Binding an arginine-rich surface on UPF0386 protein Oant_1614

A surface crowded with arginines poses a particular chemical problem. Each arginine carries a positive charge that water solvates well, so a binder that covers it must offer something in return: a carboxylate, a hydrogen-bond acceptor or an aromatic face. The site considered here, on UPF0386 protein Oant_1614, mixed such arginines with an exposed methionine and aromatic residues, and the binder was an antibody Fv. All structures and binding outcomes below came from computation, and none was measured.

The target sequence: MNISRMEQRVLHVLAQGGYIRHQREDGHICEIECFTREGYLLSDCTMAVFQQLRRKRLIESRMGSPYRISFKGRENVRAQLNNR

The starting Fv: VH: EVQLQESGPSLVKPSQTLSLTCSVTGDPDTFDSWSWIRKFPGNKLEYMGYINFDGYTDYHPSLKSRISITRDTSKNQYYLQLNSVTTEDTATYYCASGLIAVWGAGTTVTVSS VL: DIVLTQSPATLSVTPGDSVSLSCRASQSISNYLHWYQQKSHESPRLLIKYASTLASGIPSRFSGSGSGTDFTLSINSVETEDFGMYFCQQDERPPYTFGGGTKLEIK

Predicted starting complex, target first:
Amino acid sequence: MNISRMEQRVLHVLAQGGYIRHQREDGHICEIECFTREGYLLSDCTMAVFQQLRRKRLIESRMGSPYRISFKGRENVRAQLNNR
Amino acid sequence: EVQLQESGPSLVKPSQTLSLTCSVTGDPDTFDSWSWIRKFPGNKLEYMGYINFDGYTDYHPSLKSRISITRDTSKNQYYLQLNSVTTEDTATYYCASGLIAVWGAGTTVTVSS
Amino acid sequence: DIVLTQSPATLSVTPGDSVSLSCRASQSISNYLHWYQQKSHESPRLLIKYASTLASGIPSRFSGSGSGTDFTLSINSVETEDFGMYFCQQDERPPYTFGGGTKLEIK
């Protein structure tokens, strides 16, 4: 699976325990905020990056909670580390 | 609050198709996925599969040849179809939102001649 | 498939006792382990998510611990409404699986 450099950066943050909070309005996600495990806001995670990660099933929302890295996302991160 | 209600027949004959409906009320767009789970006599739970917001499905490998999970987003309804049932499919069937975060009330289905 | 083994199968206690329920995974699932309660004639209710995070509305006498393969649900001072079935469930990877359950019953 091909992912952009920005998508890779966000995925690595999520793999370390980061998460993406979201707000919905009229059934649509209208705002997102990406946080590191320590609680720092990651401004590089734009709505466009978020929607690409979601569409590629690299992130998911479970238990009614913020978006977190999926199993597929964790596999993607591991594959990239092995190629280094 | 999201509420889920299962509906469908309580008795199905062997070799027939089991068809169940999950009706979702409240804020159905809070969650990205909807699942079917069943509980057998003896309290064994089996995660059957799910459907995602974009129509992607993932099924338990043991059911993949005979299960179908579909949706009608305009009605906020999610459907389970299980083909070629046997008495071993007798169970209480649940739908759930947020993968397995909020469960419906469940509906008991008996497969018997 | 990841197998979750719960023990004991049945735990008989008196209200006021403190108890621990075990769930062991056949391979590492990190913290992707969740606990559910199911009382008689009710649907399952989420108690603990991600091994140790208390779900909304769940009393603080419930707690979870563990990571990797060994997980524990603890109930401090069991109340009469706590009797029922307890299941662990993993969603680290498909197919998602449940443990066989522990029945908590009155002694």

Binder residues are labelled heavy or light and numbered sequentially along each chain, not by an antibody scheme. Residues without a chain label belong to the target. Each mutant was made from the running best, initially the starting Fv, and compared with it.

1. Heavy Phe53Tyr, heavy Ala101Arg and light Arg93Met altered residues that lay against target Arg54, Met63 and Phe71, respectively. The mutant ranked far worse and was discarded. It had no reliable modelled pose, so its contacts were unknown. Adding an arginine near so positive a surface may have hurt, but the mutations could not be judged separately.

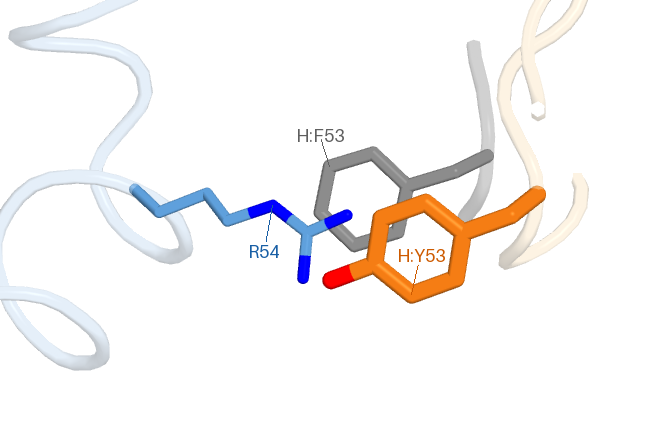
Heavy Phe53Tyr beside target Arg54, with the old side chain in gray, the new one in orange and target residues in blue. In every panel, a dashed line is a polar contact in that particular model; only those that persist from model to model count as bonds in the text.

2. Heavy Asp32Asn, heavy Asp54Lys and light Asp91Glu all replaced aspartates. Heavy Asp32 had formed salt bridges with Arg24 and Arg54 and hydrogen-bonded to Tyr67, heavy Asp54 had grazed Arg57, and light Asp91 had paired with Arg62. Predicted binding was far weaker, with no dependable pose, and the starting Fv stayed. Neutralizing one carboxylate and reversing the charge of another plausibly suited these arginines poorly.

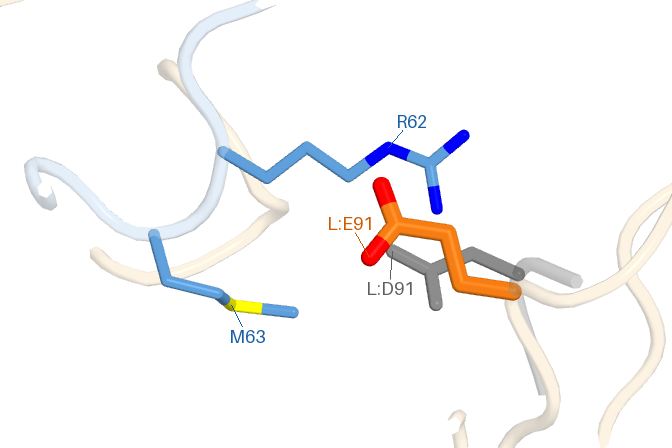
Light Asp91Glu with target Arg62 and Met63.

3. Heavy Leu99Phe changed a single CDR-H3 residue, which had rested against Arg62. This mutant was predicted to bind far more tightly and became the running best. The phenylalanine touched both Arg62 and Glu60, although some contacts with Tyr67 and Met63 were lost elsewhere. A broad, flat ring probably complemented the arginine better than a branched aliphatic group did.

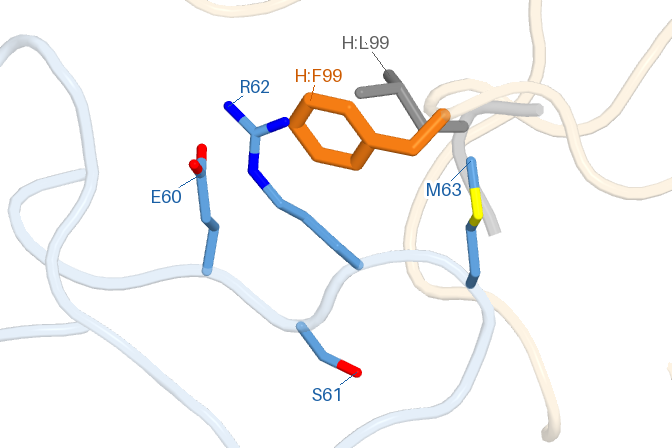
Heavy Leu99Phe with target Glu60, Ser61, Arg62 and Met63.

4. Heavy Asn52Ser, heavy Ile100Val and light Tyr50Phe each trimmed a side chain. The heavy residues had only brushed Arg57 and Met63, respectively, while light Tyr50 had leaned on Arg62. The result ranked worse and was not kept. Light Phe50 touched Arg62 and Ser65, and heavy Asp54 gained a salt bridge with Arg57, but heavy Phe99 left Glu60 and light Tyr32 left Arg62. These mixed changes did not clearly explain the decline.

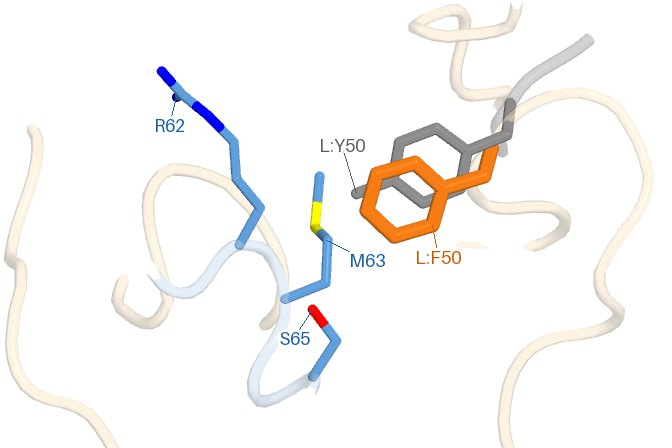
Light Tyr50Phe with target Arg62, Met63 and Ser65.

5. Heavy Asp54Glu, heavy Ala101Gly and light Asn31Asp came next. Heavy Asp54 had been marginally in contact with Arg55, heavy Ala101 had sat against Met63, and light Asn31 had lacked a steady partner. Binding was predicted to be tighter, and all three mutations were carried forward. Light Asp31 formed a salt bridge with Arg68, and heavy Glu54 lay against Arg55. Heavy Gly101 scarcely reached Met63, but heavy Gly98 regained a backbone hydrogen bond to that residue. The new charge pair was a likely contributor, though it was not tested alone.

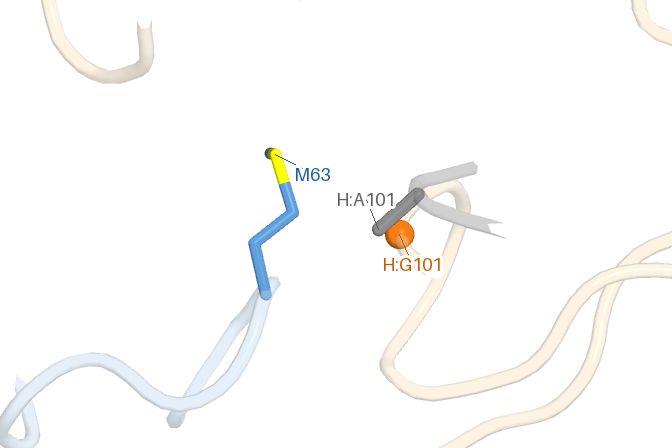
Heavy Ala101Gly beside target Met63.

6. Heavy Tyr56Glu and light Tyr50Asn were combined with light Asp91Glu. Heavy Tyr56 had covered Arg57, light Tyr50 had by now settled against Ser65 and Arg68, and light Asp91 still paired with Arg62. The mutant ranked far worse, could not be placed with confidence and was dropped. Extra negative charge was evidently not enough, perhaps because rings that covered arginines had been removed.

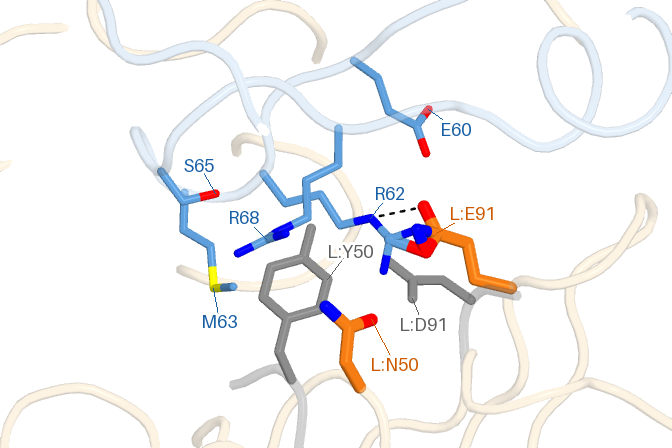
Light Asp91Glu and light Tyr50Asn with target Glu60, Arg62, Met63, Ser65 and Arg68.

7. Heavy Phe31Leu, heavy Gly98Ser and light Arg93Trp changed a residue that skimmed Arg24, the glycine bonded to the Met63 backbone, and a neighbor of Phe71. Far weaker binding was predicted, leaving the running best unchanged. No trustworthy pose emerged. Crowding at the glycine or from the bulky tryptophan was a possible cause.

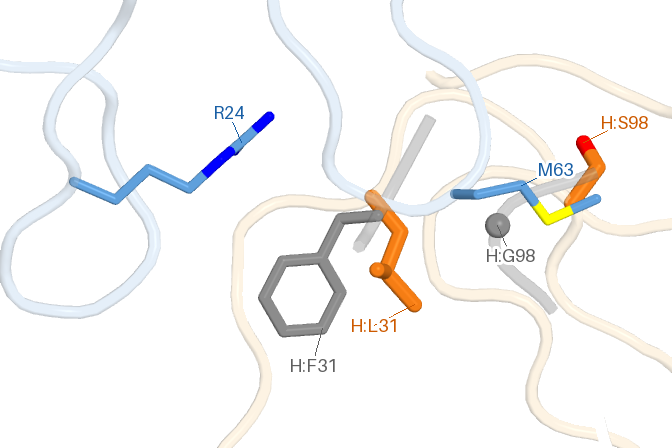
Heavy Gly98Ser and heavy Phe31Leu with target Arg24 and Met63.

8. Heavy Tyr56Trp, heavy Phe99Ile and light Tyr32Glu each replaced a ring. Heavy Tyr56 had met Arg57, heavy Phe99 had met Arg62, and light Tyr32 had lain against Arg68 and Arg74, hydrogen-bonding to the latter. This combination ranked far worse and was set aside, its pose unresolved. Isoleucine may have undone the benefit of heavy Phe99, and glutamate could not have supplied a tyrosine's broad face.

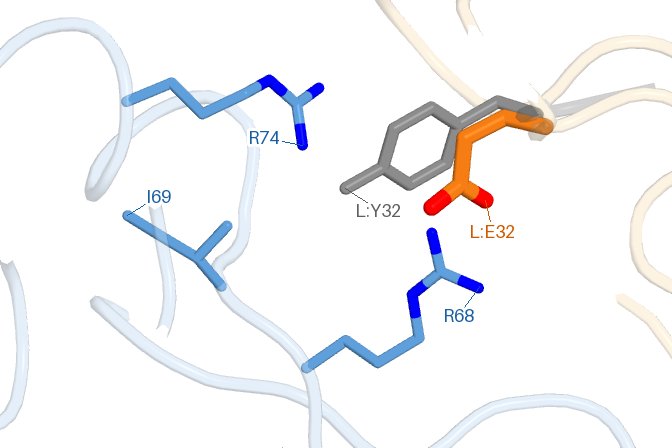
Light Tyr32Glu with target Arg68, Ile69 and Arg74.

9. Heavy Gly98Ala, heavy Phe99Tyr and light Asp91Glu each made a small addition, the first at the backbone bond to Met63 and the others at residues touching Arg62. The mutant was predicted to bind far more weakly and was rejected. Without a credible pose the cause stayed open, but even conservative additions may have been too much together around this target loop.

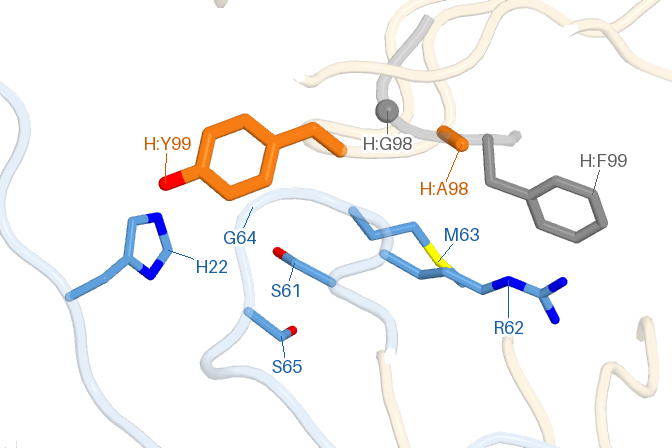
Heavy Phe99Tyr and heavy Gly98Ala with target His22 and the stretch from Ser61 to Ser65.

10. Heavy Thr30Asn, heavy Phe31Gln and heavy Asp32Ser rewrote part of CDR-H1. The threonine had made no lasting contact, the phenylalanine had grazed Arg24, and the aspartate had engaged Arg24, Arg54 and Tyr67. The ranking was far worse, so the running best stood. The binding geometry was uncertain, but serine could not have preserved the aspartate's salt bridges, which was a likely cost.

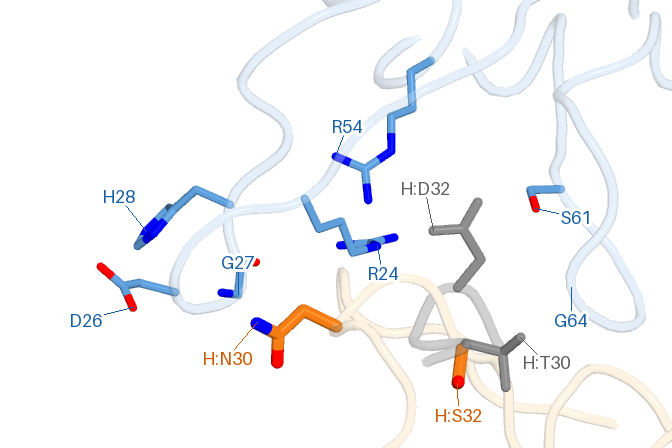
Heavy Asp32Ser and heavy Thr30Asn with target residues including Arg24, Gly27 and Arg54.

11. Heavy Gly98Tyr, heavy Phe99Ser and light Pro94Ile altered contacts with the Met63 backbone, Arg62 and Phe71, respectively. Predicted binding fell sharply, no convincing pose was found, and none of the mutations was kept. In effect, the CDR-H3 ring had moved back by one position, which probably uncovered Arg62 while crowding Met63.

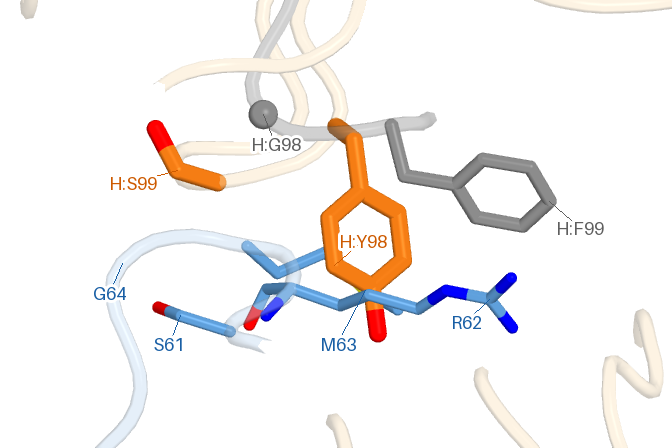
Heavy Gly98Tyr and heavy Phe99Ser with target Ser61, Arg62, Met63 and Gly64.

12. Heavy Phe31Val and heavy Asp32Val were joined by light Glu92Lys. Heavy Phe31 had brushed Arg24, heavy Asp32 had paired with Arg24 and Arg54, and light Glu92 had held Arg74 through a salt bridge and a backbone hydrogen bond. This mutant ranked far worse and was abandoned without a settled pose. Both chains had lost a carboxylate, and the lysine would be expected to repel Arg74.

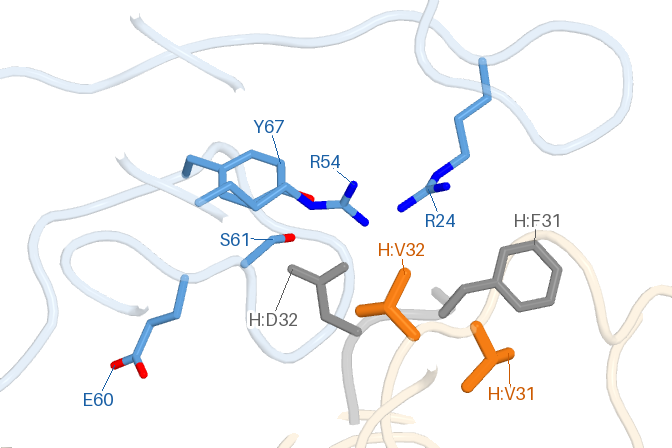
Heavy Asp32Val and heavy Phe31Val with target Arg24, Arg54, Glu60, Ser61 and Tyr67.

13. Heavy Gly98Ala, on its own, added a methyl group to the residue whose backbone bonded to that of Met63. It was predicted to bind more weakly, and glycine was retained. Yet the hydrogen bond survived, the alanine touched Met63, and new contacts appeared elsewhere with Glu60, Arg62 and Ile69. The contacts therefore did not explain the result. The loop may have needed glycine's conformational freedom, consistent with the serine and tyrosine mutants.

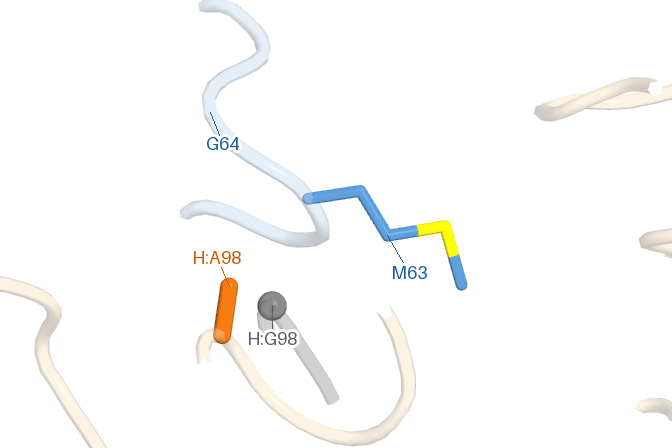
Heavy Gly98Ala with target Met63 and Gly64.

14. Light Lys49Tyr, light Tyr50Glu and light Asp91Tyr followed. The framework residue light Lys49 had touched Met63 and hydrogen-bonded to its backbone and to Ser65. Light Tyr50 had contacted Ser65 and Arg68, and light Asp91 had paired with Arg62. The mutant ranked far worse and went no further. Its placement was unreliable, but bulky rings probably substituted poorly for these specific polar interactions.

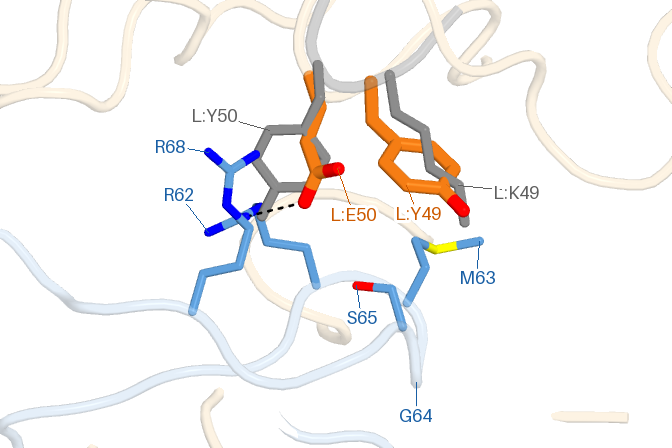
Light Tyr50Glu and light Lys49Tyr with target Arg62, Met63, Gly64, Ser65 and Arg68.

15. Heavy Thr30Gln, heavy Asn52Arg and heavy Gly101Tyr enlarged residues that had contributed little contact. The threonine had no steady partner, the asparagine grazed Arg57, and the glycine grazed Met63. Tighter binding was predicted, and this became the running best. Heavy Gln30 made a backbone hydrogen bond to Arg24, and heavy Tyr101 covered Met63 and Gly64. Heavy Arg52 hydrogen-bonded to the Arg54 backbone and lay against Arg57 despite their like charges. Light Asp91 loosened its contact with Arg62 but kept the salt bridge. Filling unused space probably helped, although no single mutation could be credited.

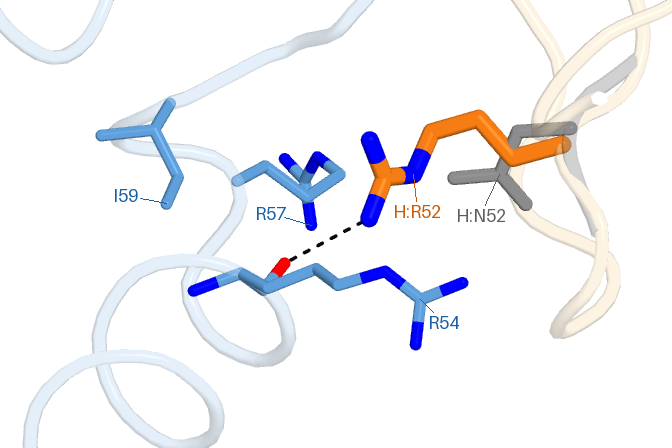
Heavy Asn52Arg with target Arg54, Arg57 and Ile59.

16. Heavy Arg52Gln, heavy Phe53Trp and light Asp91Thr changed the partner of Arg57 and the Arg54 backbone, the ring against Arg54, and the carboxylate paired with Arg62. The mutant ranked far worse, lacked a well-defined pose and was discarded. Any relief of repulsion near Arg57 or Glu60 may have been outweighed by the lost salt bridge or the larger ring.

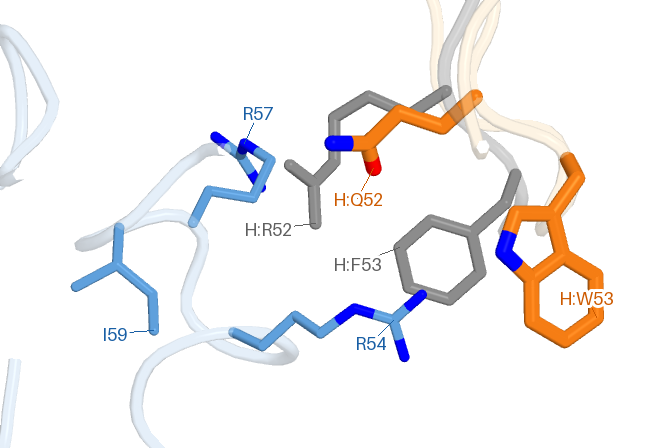
Heavy Arg52Gln and heavy Phe53Trp with target Arg54, Arg57 and Ile59.

17. Heavy Tyr56Asp, light Asp91Leu and light Pro94Asn replaced the partners of Arg57, Arg62 and Phe71, respectively. Binding was predicted to be far weaker, and the running best remained. No firm pose was obtained. Leucine could not have balanced the charge of Arg62, and the small polar replacements probably covered Arg57 and Phe71 less well.

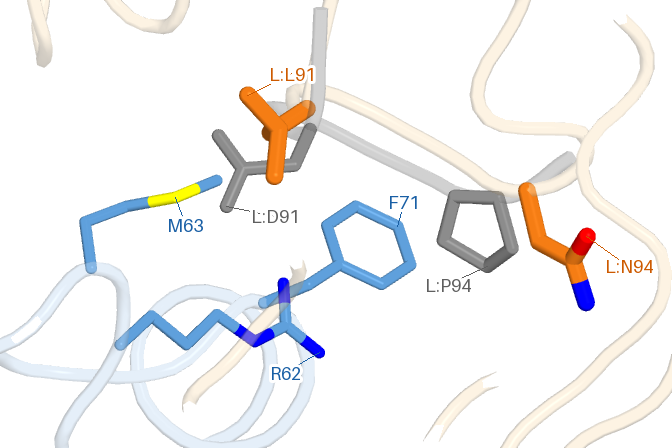
Light Asp91Leu and light Pro94Asn with target Arg62, Met63 and Phe71.

The overall best was mutant 15, which ranked far better than the start and had a confidently predicted interface. It carried heavy Thr30Gln, Asn52Arg, Asp54Glu, Leu99Phe and Ala101Tyr (by way of glycine), together with light Asn31Asp.

Its sequence: VH: EVQLQESGPSLVKPSQTLSLTCSVTGDPDQFDSWSWIRKFPGNKLEYMGYIRFEGYTDYHPSLKSRISITRDTSKNQYYLQLNSVTTEDTATYYCASGFIYVWGAGTTVTVSS VL: DIVLTQSPATLSVTPGDSVSLSCRASQSISDYLHWYQQKSHESPRLLIKYASTLASGIPSRFSGSGSGTDFTLSINSVETEDFGMYFCQQDERPPYTFGGGTKLEIK

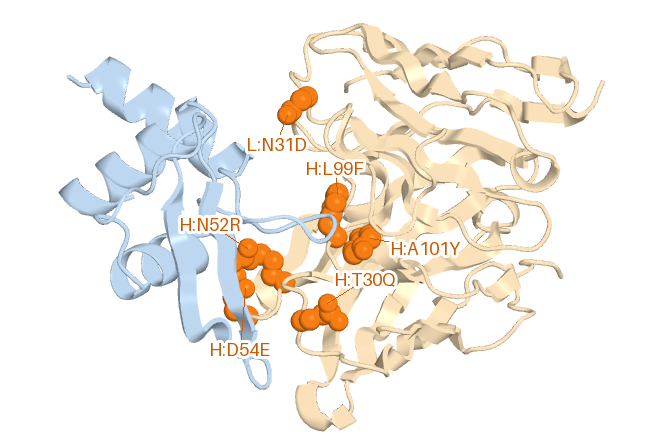
The whole final complex, with the target in pale blue, the binder in pale orange and side chains that differ from the start as orange spheres.

The predictions favored meeting this target's arginines with both carboxylates and rings. The carboxylates were heavy Asp32 for Arg24 and Arg54, light Asp91 for Arg62, light Glu92 for Arg74 and light Asp31 for Arg68. The rings were heavy Phe53 on Arg54, heavy Tyr56 on Arg57, heavy Phe99 on Arg62, light Tyr50 on Arg68, and light Tyr32 on Arg68 and Arg74. Met63 was enclosed by heavy Tyr101 and light His34, Leu46 and Lys49, with heavy Gly98 bonded to its backbone, while light Arg93 and Pro94 lay against Phe71.

Single mutations supported only phenylalanine over leucine at heavy 99 and glycine over alanine at heavy 98; the other preferences were inferred from combinations and contacts. Within that limit, the predictions argued against replacing heavy Asp32 or light Asp91, even conservatively, against adding a side chain at heavy 98, and against trading arginine-covering rings for acids. They favored preserving that core and adding contacts from underused positions around it.